Edits to a minibinder against an archaeal 2Fe-2S domain protein

The target is a 2Fe-2S iron-sulfur cluster binding domain-containing protein from Archaea.

Target sequence: MAKDMALLRFFRNGVILGSAEIEEDVPILEIADQAGIEIPRGCTSGNCGTCLVKLIQGEVPIPDPPPPGLDDYLIEDGYILACICVADAACDIETNPPL

Starting binder sequence: SRRRVFHAFQKKDGPEELYFVTAERDKDDPDTIHFTLRDEDGNVIAEVTATKDEAEDKAAKLFLEFAKKVDADPNPGGEEQAKNFAKAVAKLAQ

Backbone model:
């Protein structure tokens, strides 16, 4: 049961904030909220980029087409938008990345 | 609907073993919150109950005590994870 669980781990400046279970079709931002982890947000539609976070390890699918708040070079650098992106495998997320 | 708070941790330098801390309201008494520490096989290692009014104050300390109980050496972020667990418990208690 627990051994097969894929986990999201959240960090702030390299310090772990917590970890939570990945849920199918649940955006990373909502998972963070349920775990008591604060991620800045503005819109929740992917347009403004306020919920921008960076993958430290692992991969997260990017919607096709990519949302307006997520430029191609940000994607290449491992950035995702927590408000709309859904994890499907274990990964580590930096919640306060430098831009 | 019954939500639960779920946090996982593992030893930084130990074997790859996961431990799970959960908090959820009692199904019969909504003023009671159960805190449970489980290993990765689902075995309950410890369980503590609290009222919803005292749960937020206890949650961070209990999280750290649970980590200590399984000989987990929290990394520098262990206190921060405990605080975030307590924030989630506060939302559960509302």
């Amino acid at each position: 049961m627990a051994k097969d669980m894929a986990l999201l781990r959240f960090f702030r400046n390299g310090v772990i904030l917590g970890s939570a279970e990945i849920e199918e079709d649940v955006p990373i931002l909502e998972i963070a909220d349920q775990a008591g982890i604060e991620i800045p947000r503005g819109c929740t539609s992917g347009n403004c980029g306020t919920c921008l976070v960076k993958l430290i390890q692992g991969e997260v699918p990017i919607p096709d087409p990519p949302p307006p708040g997520l430029d191609d070079y940000l994607i290449e650098d491992g950035y995702i938008l927590a408000c709309i992106c859904v994890a499907d495998a274990a990964c580590d997320i930096e919640t306060n990345p430098p831009l | 609907s019954r939500r639960r708070v779920f946090h996982a941790f593992q030893k930084k330098d130990g074997p790859e073993e996961l431990y799970f801390v959960t908090a959820e309201r009692d199904k019969d008494d909504p003023d009671t919150i159960h805190f449970t520490l489980r290993d990765e096989d689902g075995n309950v290692i410890a369980e503590v109950t609290a009222t919803k009014d005292e749960a937020e104050d206890k949650a961070a300390k209990l999280f750290l005590e649970f980590a200590k109980k399984v000989d987990a050496d929290p990394n520098p972020g262990g206190e921060e994870q405990a605080k975030n667990f307590a924030k989630a418990v506060a939302k559960l208690a509302q």

Every structure and binding outcome described here is computed, and none has been measured.

The first trial changes the binder's R to K at position 4 and N to E at position 75, both in loops. R4 only grazes the target's E21, and N75 makes no lasting contact. The variant is predicted to bind more tightly than the starting design, and it becomes the current lead. K4 forms a salt bridge with E21, while E75 stays clear of the target. The charge pair is a plausible cause, but the edits arrive together and the contacts of binder H7 also shift, so neither can take the credit.

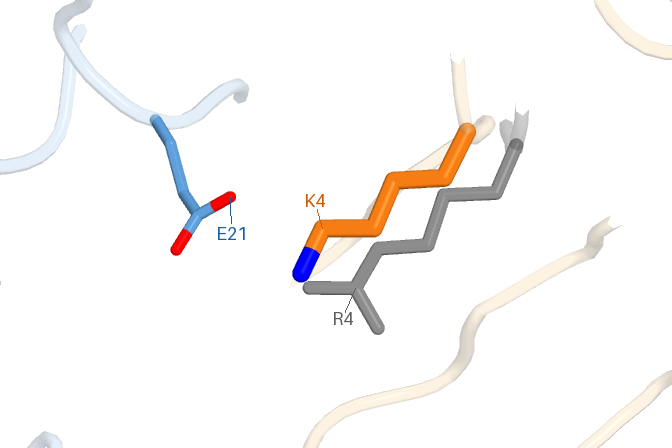
R to K at position 4 beside target E21, with the old side chain gray, the new one orange and target residues blue. Throughout, dashed lines are the polar contacts of just the one model drawn; some don't hold up in repeat predictions, and the text doesn't count them.

The second trial changes R to Y at loop position 3 and N to Y at position 84, in the second helix. R3 pairs with target E30 and hydrogen bonds to Q34. N84 hydrogen bonds to the backbone of target L17 and rests against G36 and I37. Binding-wise, the variant is predicted to be severely impaired, and it is dropped. No reliable bound arrangement emerges. Losing the charge of R3 or forcing a ring into the space of N84 could each be responsible.

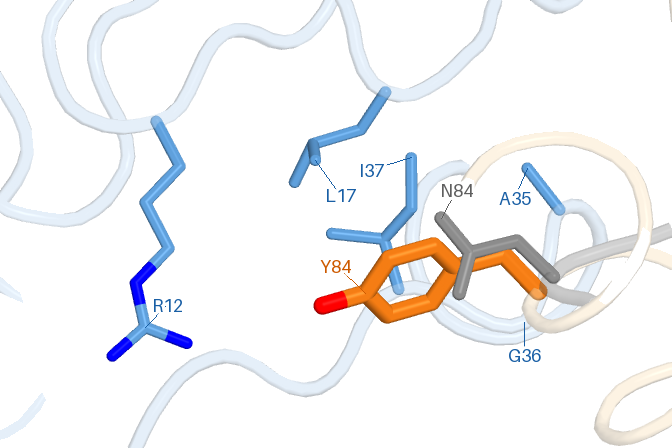
N to Y at position 84, with target R12, L17, A35, G36 and I37.

Next comes L to E at position 18, in the second strand, where the leucine just brushes target L7. With this edit, predicted binding gets better, and E18 joins the current lead. The glutamate lies at the fringe of target L7 and R9, while binder H7 regains a hydrogen bond to the backbone of target A35 that it had in the starting design. Attraction to the positive R9 may help, although no salt bridge appears.

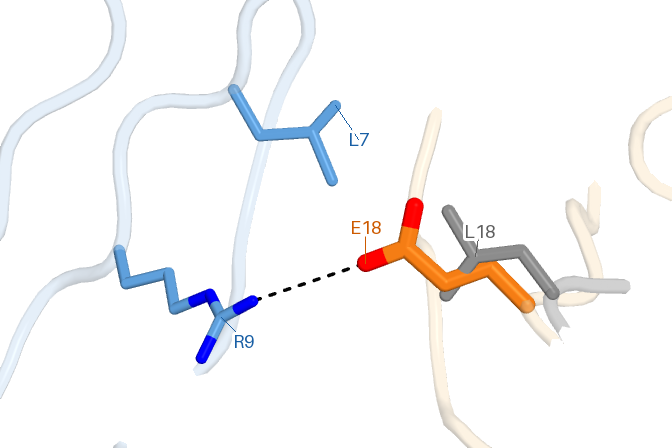
L to E at position 18, with target L7 and R9.

The fourth trial changes Q to N at position 81, where the glutamine reaches from the second helix to lie along target I16, L17 and G18. The variant is expected to bind far more weakly than the current lead, so Q81 stays. The complex cannot be placed with confidence. Asparagine has the same amide on a chain one carbon shorter, which suggests that reach is what matters here.

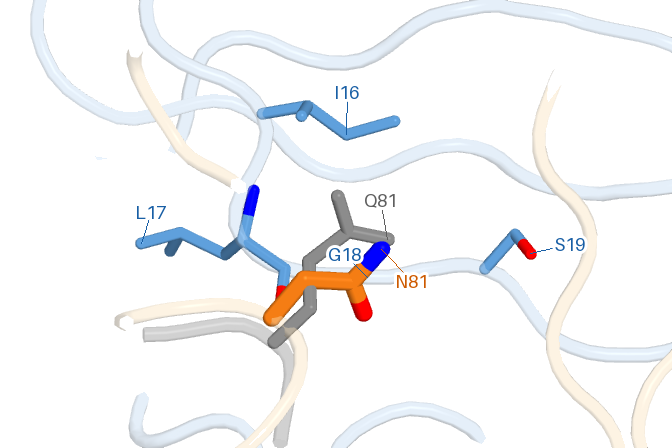
Q to N at position 81, with target I16, L17, G18 and S19.

The fifth trial changes E to Q at position 40, a loop residue in marginal contact with target K3. In terms of predicted binding, the variant is essentially unchanged, and the edit is not kept. Q40 skims target A2 and K3. The glutamate had no salt bridge to lose, which may explain why its charge is dispensable.

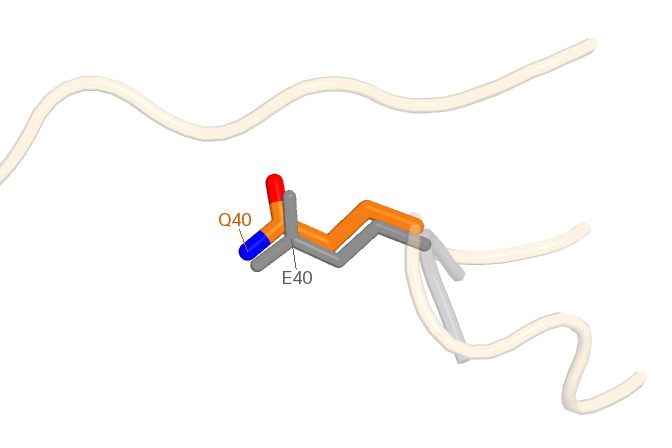
E to Q at position 40, with the old binder laid onto the new pose and no target residue near enough to draw.

The sixth trial changes P to Y at loop position 76, where the proline only glances off target V15. Here, modelled binding gets worse, and the proline is retained. Y76 settles against target I16, but binder H7 loses its bond to target A35, binder F20 leaves target M5, and binder Q81 trades contact with target L17 for a backbone bond to I16. The ring seems to gain its contact by unsettling others, and the loop may also miss the stiffness of proline.

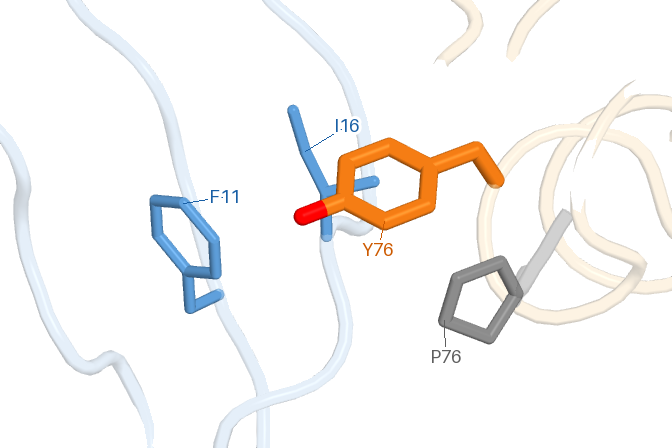
P to Y at position 76, with target F11 and I16.

In the first strand, the next edit is H to Y at position 7. The histidine hydrogen bonds to the backbone of target A35. The variant is predicted to bind more tightly, and it replaces the current lead. Y7 keeps that bond and also lies against target G18. Glycine has no side chain, so the larger ring can probably cover exposed backbone there while its hydroxyl reaches A35.

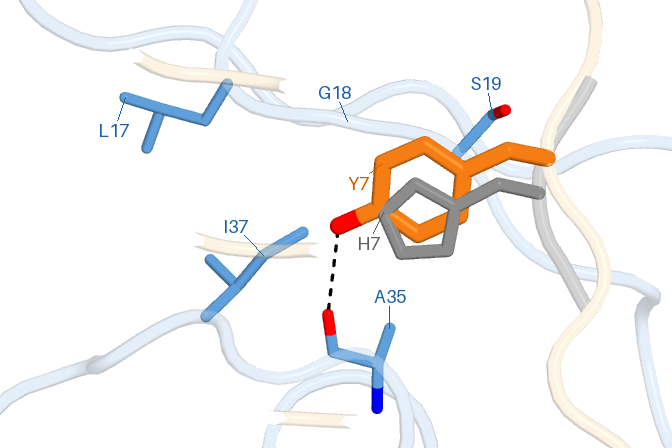
H to Y at position 7, with target L17, G18, S19, A35 and I37.

The eighth trial combines R to K at position 25, in the second strand, with D to N at loop position 41. R25 has no persistent contact, and D41 only brushes target M1. Binding-wise, the prediction is about the same, and neither edit is adopted. Neither K25 nor N41 engages the target steadily, as might be expected of mild substitutions outside the core of the interface.

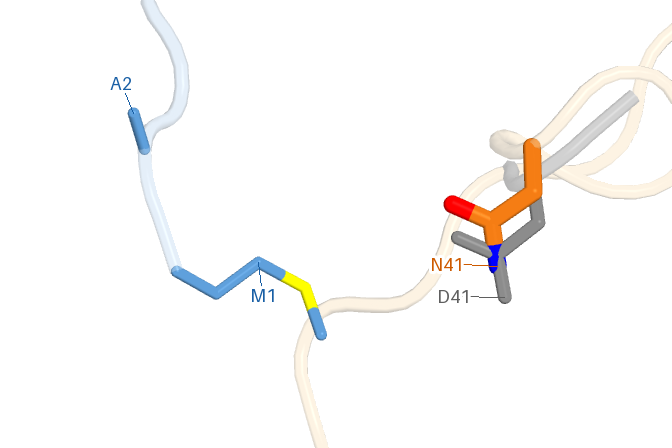
D to N at position 41, with target M1 and A2.

The ninth trial changes F to I at position 6 and F to Y at position 20, in the first and second strands. F6 rests on target M5, L7 and E21, while F20 hardly reaches L7. With this pair, predicted binding improves, and both edits enter the current lead. I6 keeps M5 and E21, and Y20 now sits firmly against L7. Isoleucine favors strands and is smaller than phenylalanine, so it may leave room for the ring at position 20, but this trial cannot separate the edits.

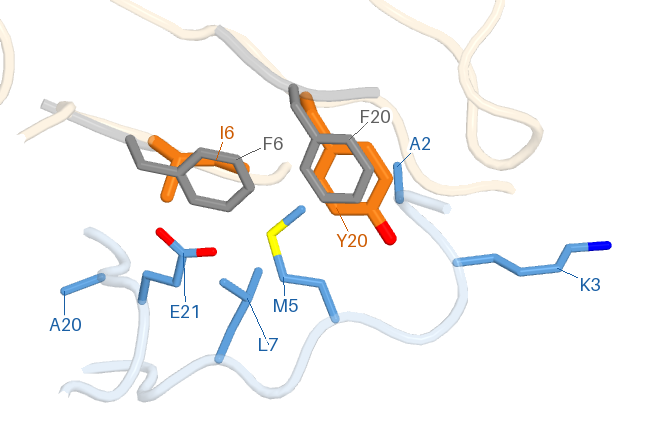
F to I at position 6 and F to Y at position 20, with target M5, L7 and E21 among the residues drawn.

The tenth trial changes G to N at position 14, a loop residue with no steady hold on the target. The variant is expected to bind on a par with the current lead, which remains in place. N14 makes no contact either, and asparagine can often adopt the backbone angles that glycine takes in turns.

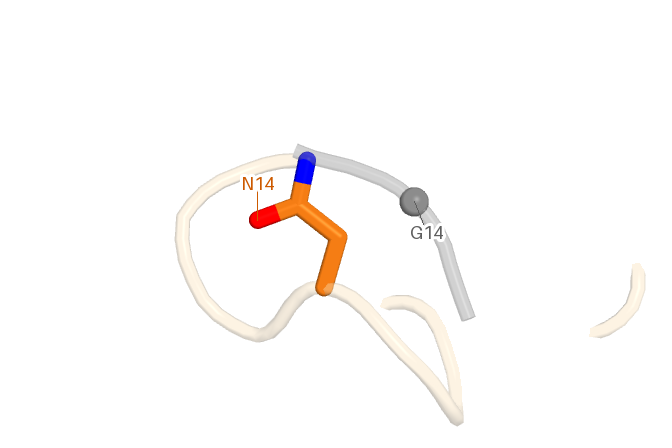
G to N at position 14, with no target residue near enough to draw.

The eleventh trial pairs R to P at loop position 2 with Y back to F at position 20. R2 has no regular partner on the target, and Y20 lies against target L7. As far as binding goes, the variant is computed to be about unchanged, and it is set aside. P2 touches target Q34, and F20 holds the contact with L7. Unless the edits offset each other, the ring at position 20 appears to matter more than its hydroxyl.

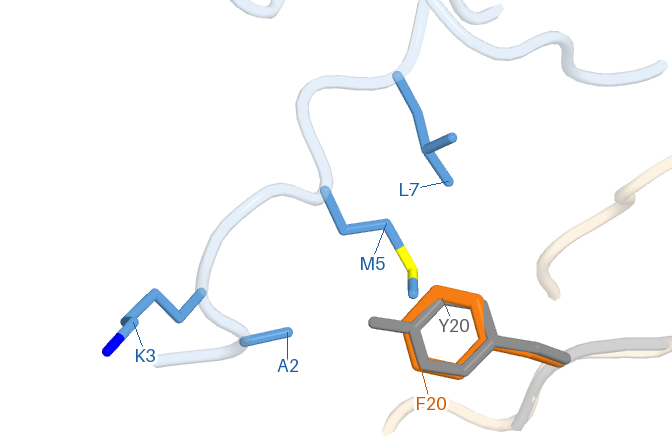
Y to F at position 20, with target A2, K3, M5 and L7.

The twelfth trial makes R to P at position 2 alone, again replacing an arginine without a stable contact. Predicted binding stays where it was, and R2 is kept. P2 again meets target Q34, to no evident benefit. This makes offsetting effects in the previous trial unlikely, and hints that the earlier gain owed more to I6 than to the hydroxyl of Y20.

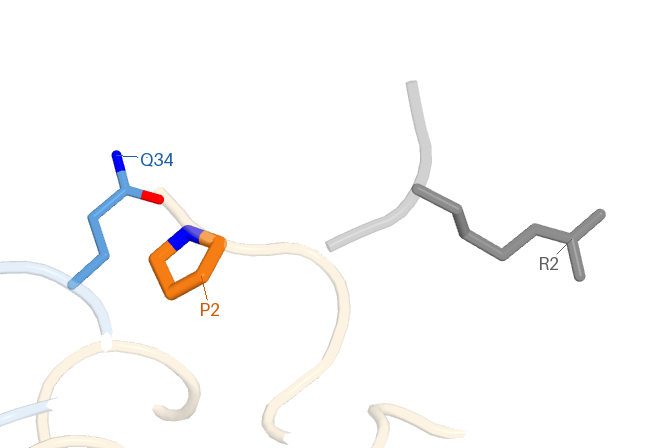
R to P at position 2 near target Q34, with the old binder laid onto the new pose.

The thirteenth trial joins R to P at position 2 with D to N at position 41. R2 is free of the target, but in the current lead D41 forms a salt bridge with target K3. The variant is likely, by prediction, to match the current lead, and it is not carried forward. P2 makes no lasting contact this time, and N41 merely grazes K3. The bridge seems to contribute little, as is common for exposed charge pairs.

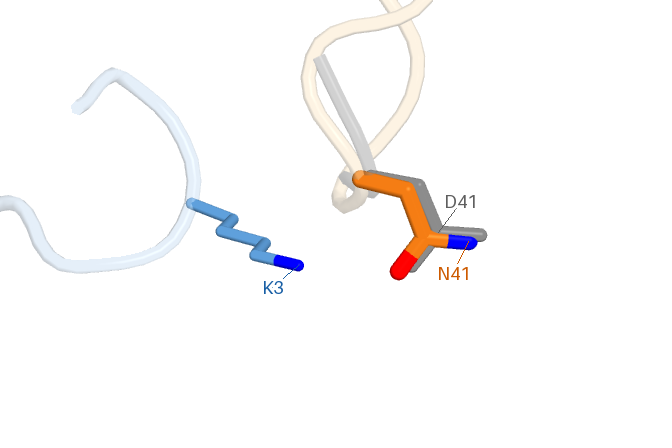
D to N at position 41, with target K3.

The fourteenth trial changes Y to F at position 7. The tyrosine covers target G18 and S19 and hydrogen bonds to the backbone of A35. Binding-wise, the variant is predicted to be impaired, so Y7 stays. F7 still covers G18 and S19 but cannot make the bond. Because the residues differ only by a hydroxyl, the link to A35 is the likely missing ingredient.

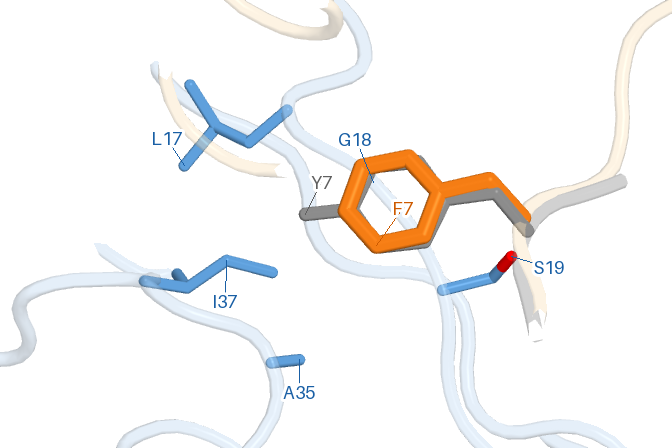
Y to F at position 7, with target L17, G18, S19, A35 and I37.

In the second helix, the next edit is A to V at position 88, where the alanine sits against target A35. With valine, modelled binding gets much worse, and the edit is discarded. V88 touches both Q34 and A35 of the target, while binder K91 loses contact with target D33. The branched side chain probably props the helix away from a close-fitting surface, and valine is also less suited to helices than alanine.

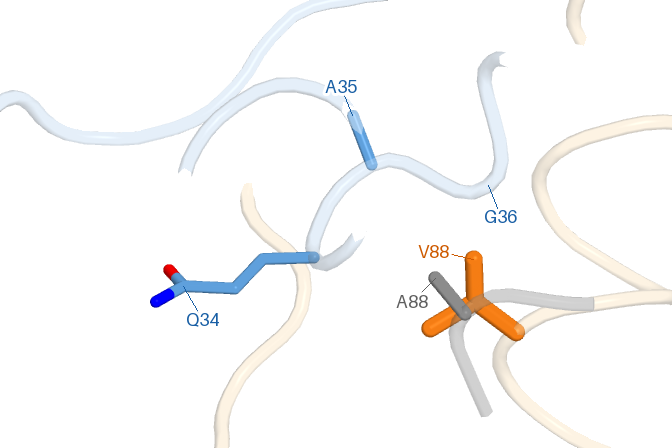
A to V at position 88, with target Q34, A35 and G36.

The sixteenth trial changes Y to Q at position 7, replacing the ring that lies over target G18 and S19 and bonds to A35. The variant is predicted to bind far more weakly than the current lead, and it is dropped. Q7 still touches G18, but it bonds to the backbone of S19 instead of A35. The series suggests that both a ring and the A35 bond count: phenylalanine offers only the ring, histidine the bond with a smaller ring, and glutamine neither.

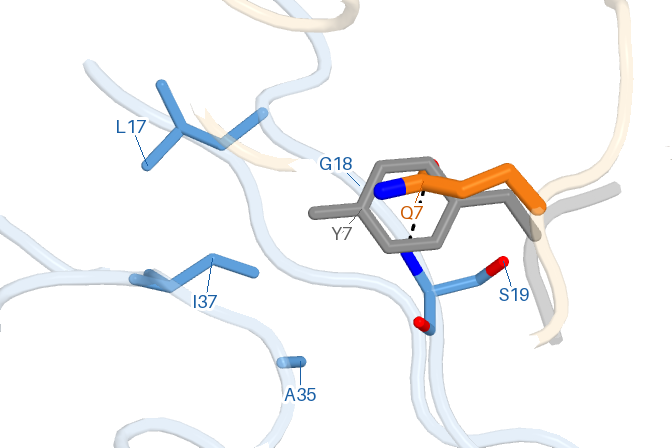
Y to Q at position 7, with target L17, G18, S19, A35 and I37.

The seventeenth trial changes Y to I at position 20 and A to D at position 88, which contact target L7 and A35 respectively. In binding terms, the variant is computed to be badly impaired, and neither edit is kept. No trustworthy complex is obtained. A charged group in the narrow space beside A35 is a reasonable suspect, given the result with valine, but loss of the ring at position 20 may also contribute.

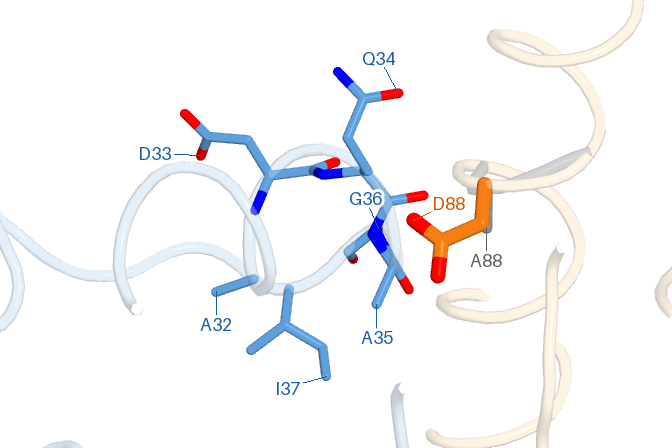
A to D at position 88 near target A32 through I37, with the variant laid onto the earlier design's pose.

The eighteenth trial changes K to L at position 4 and E to R at position 40. In the current lead, K4 only skirts target E21, and E40 skirts target A2 and K3. With these edits, predicted binding gets worse, and both are left behind. L4 has no steady contact, and R40 lies loosely by target M1 and K3. Such faint contacts explain little, though removing a positive charge near E21 and adding one near K3 could each be unfavorable.

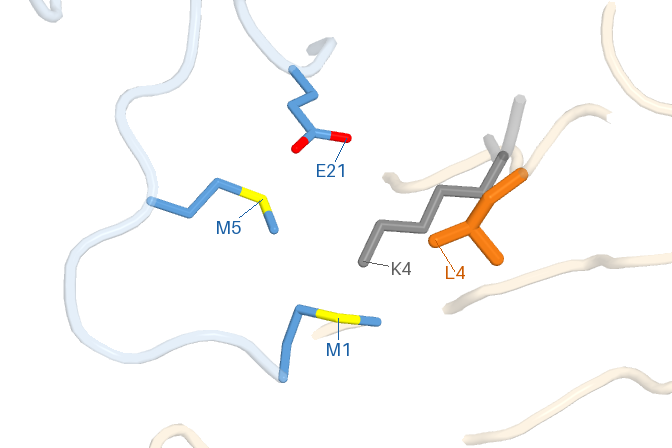
K to L at position 4, with target M1, M5 and E21.

The nineteenth trial changes K to L at position 91, in the second helix, where the lysine leans on target D33 and Q34. The variant is expected to bind about as well as the current lead, and K91 remains. L91 keeps only the Q34 contact, suggesting that neither the charge nor the contact with D33 is essential.

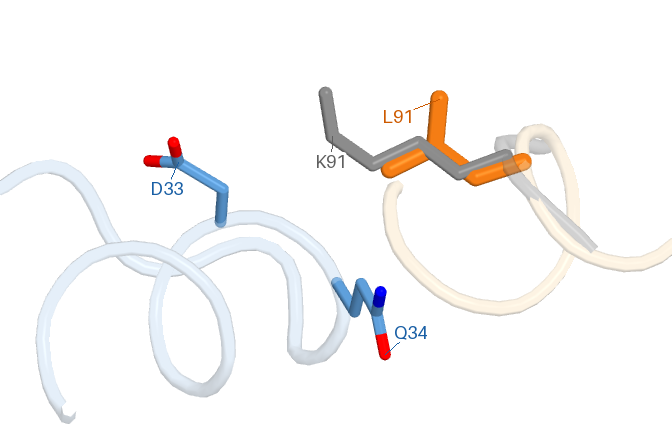
K to L at position 91, with target D33 and Q34.

The best design overall is the lead from the ninth trial, which differs from the start by K4, I6, Y7, E18, Y20 and E75. It is predicted to bind far better than the starting design, with a confidently modelled interface.

Final binder sequence: SRRKVIYAFQKKDGPEEEYYVTAERDKDDPDTIHFTLRDEDGNVIAEVTATKDEAEDKAAKLFLEFAKKVDADPEPGGEEQAKNFAKAVAKLAQ

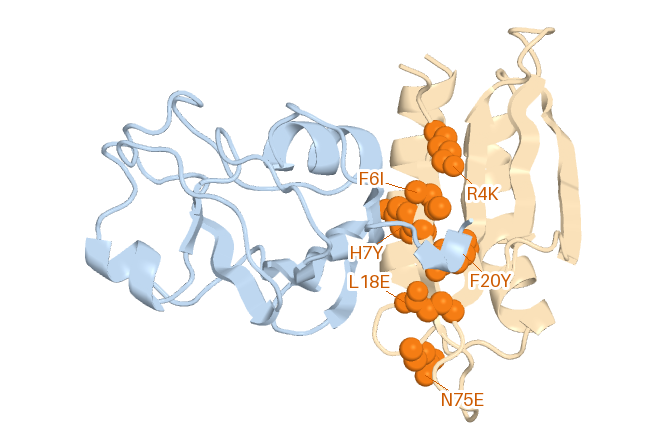
The whole final complex, with the target pale blue, the binder pale orange and the side chains that differ from the start as orange spheres.

The predictions favor a binder that fits closely around the target's strand from I16 to E21 and the helix end at A35. Binder position 7 does best with tyrosine, whose ring covers target G18 and S19 while its hydroxyl reaches the backbone of A35. Next to it, the backbone of binder A8 bonds to target S19. Isoleucine at position 6, together with either aromatic residue tried at position 20, suits the hydrophobic patch of target M5 and L7.

On the binder's second helix, the predictions favor the full length of glutamine at position 81 and a side chain as small as alanine at position 88. Binder N84, bonded to the backbone of target L17, and binder R3, bonded to target Q34, are prudent to keep, although they were only replaced together. Binder E80 pairs with target R12 but was never varied.

Around the rim, glutamate is favored over leucine at binder position 18, near target R9, and a positive residue at position 4 may suit target E21. Positions 2, 14, 25, 41 and 91 tolerate the substitutions tried, as does position 40 with glutamine. The predictions argue against shortening Q81, enlarging A88, taking the ring or hydroxyl from Y7, and replacing P76 with a bulky ring that gains a contact at the expense of established ones.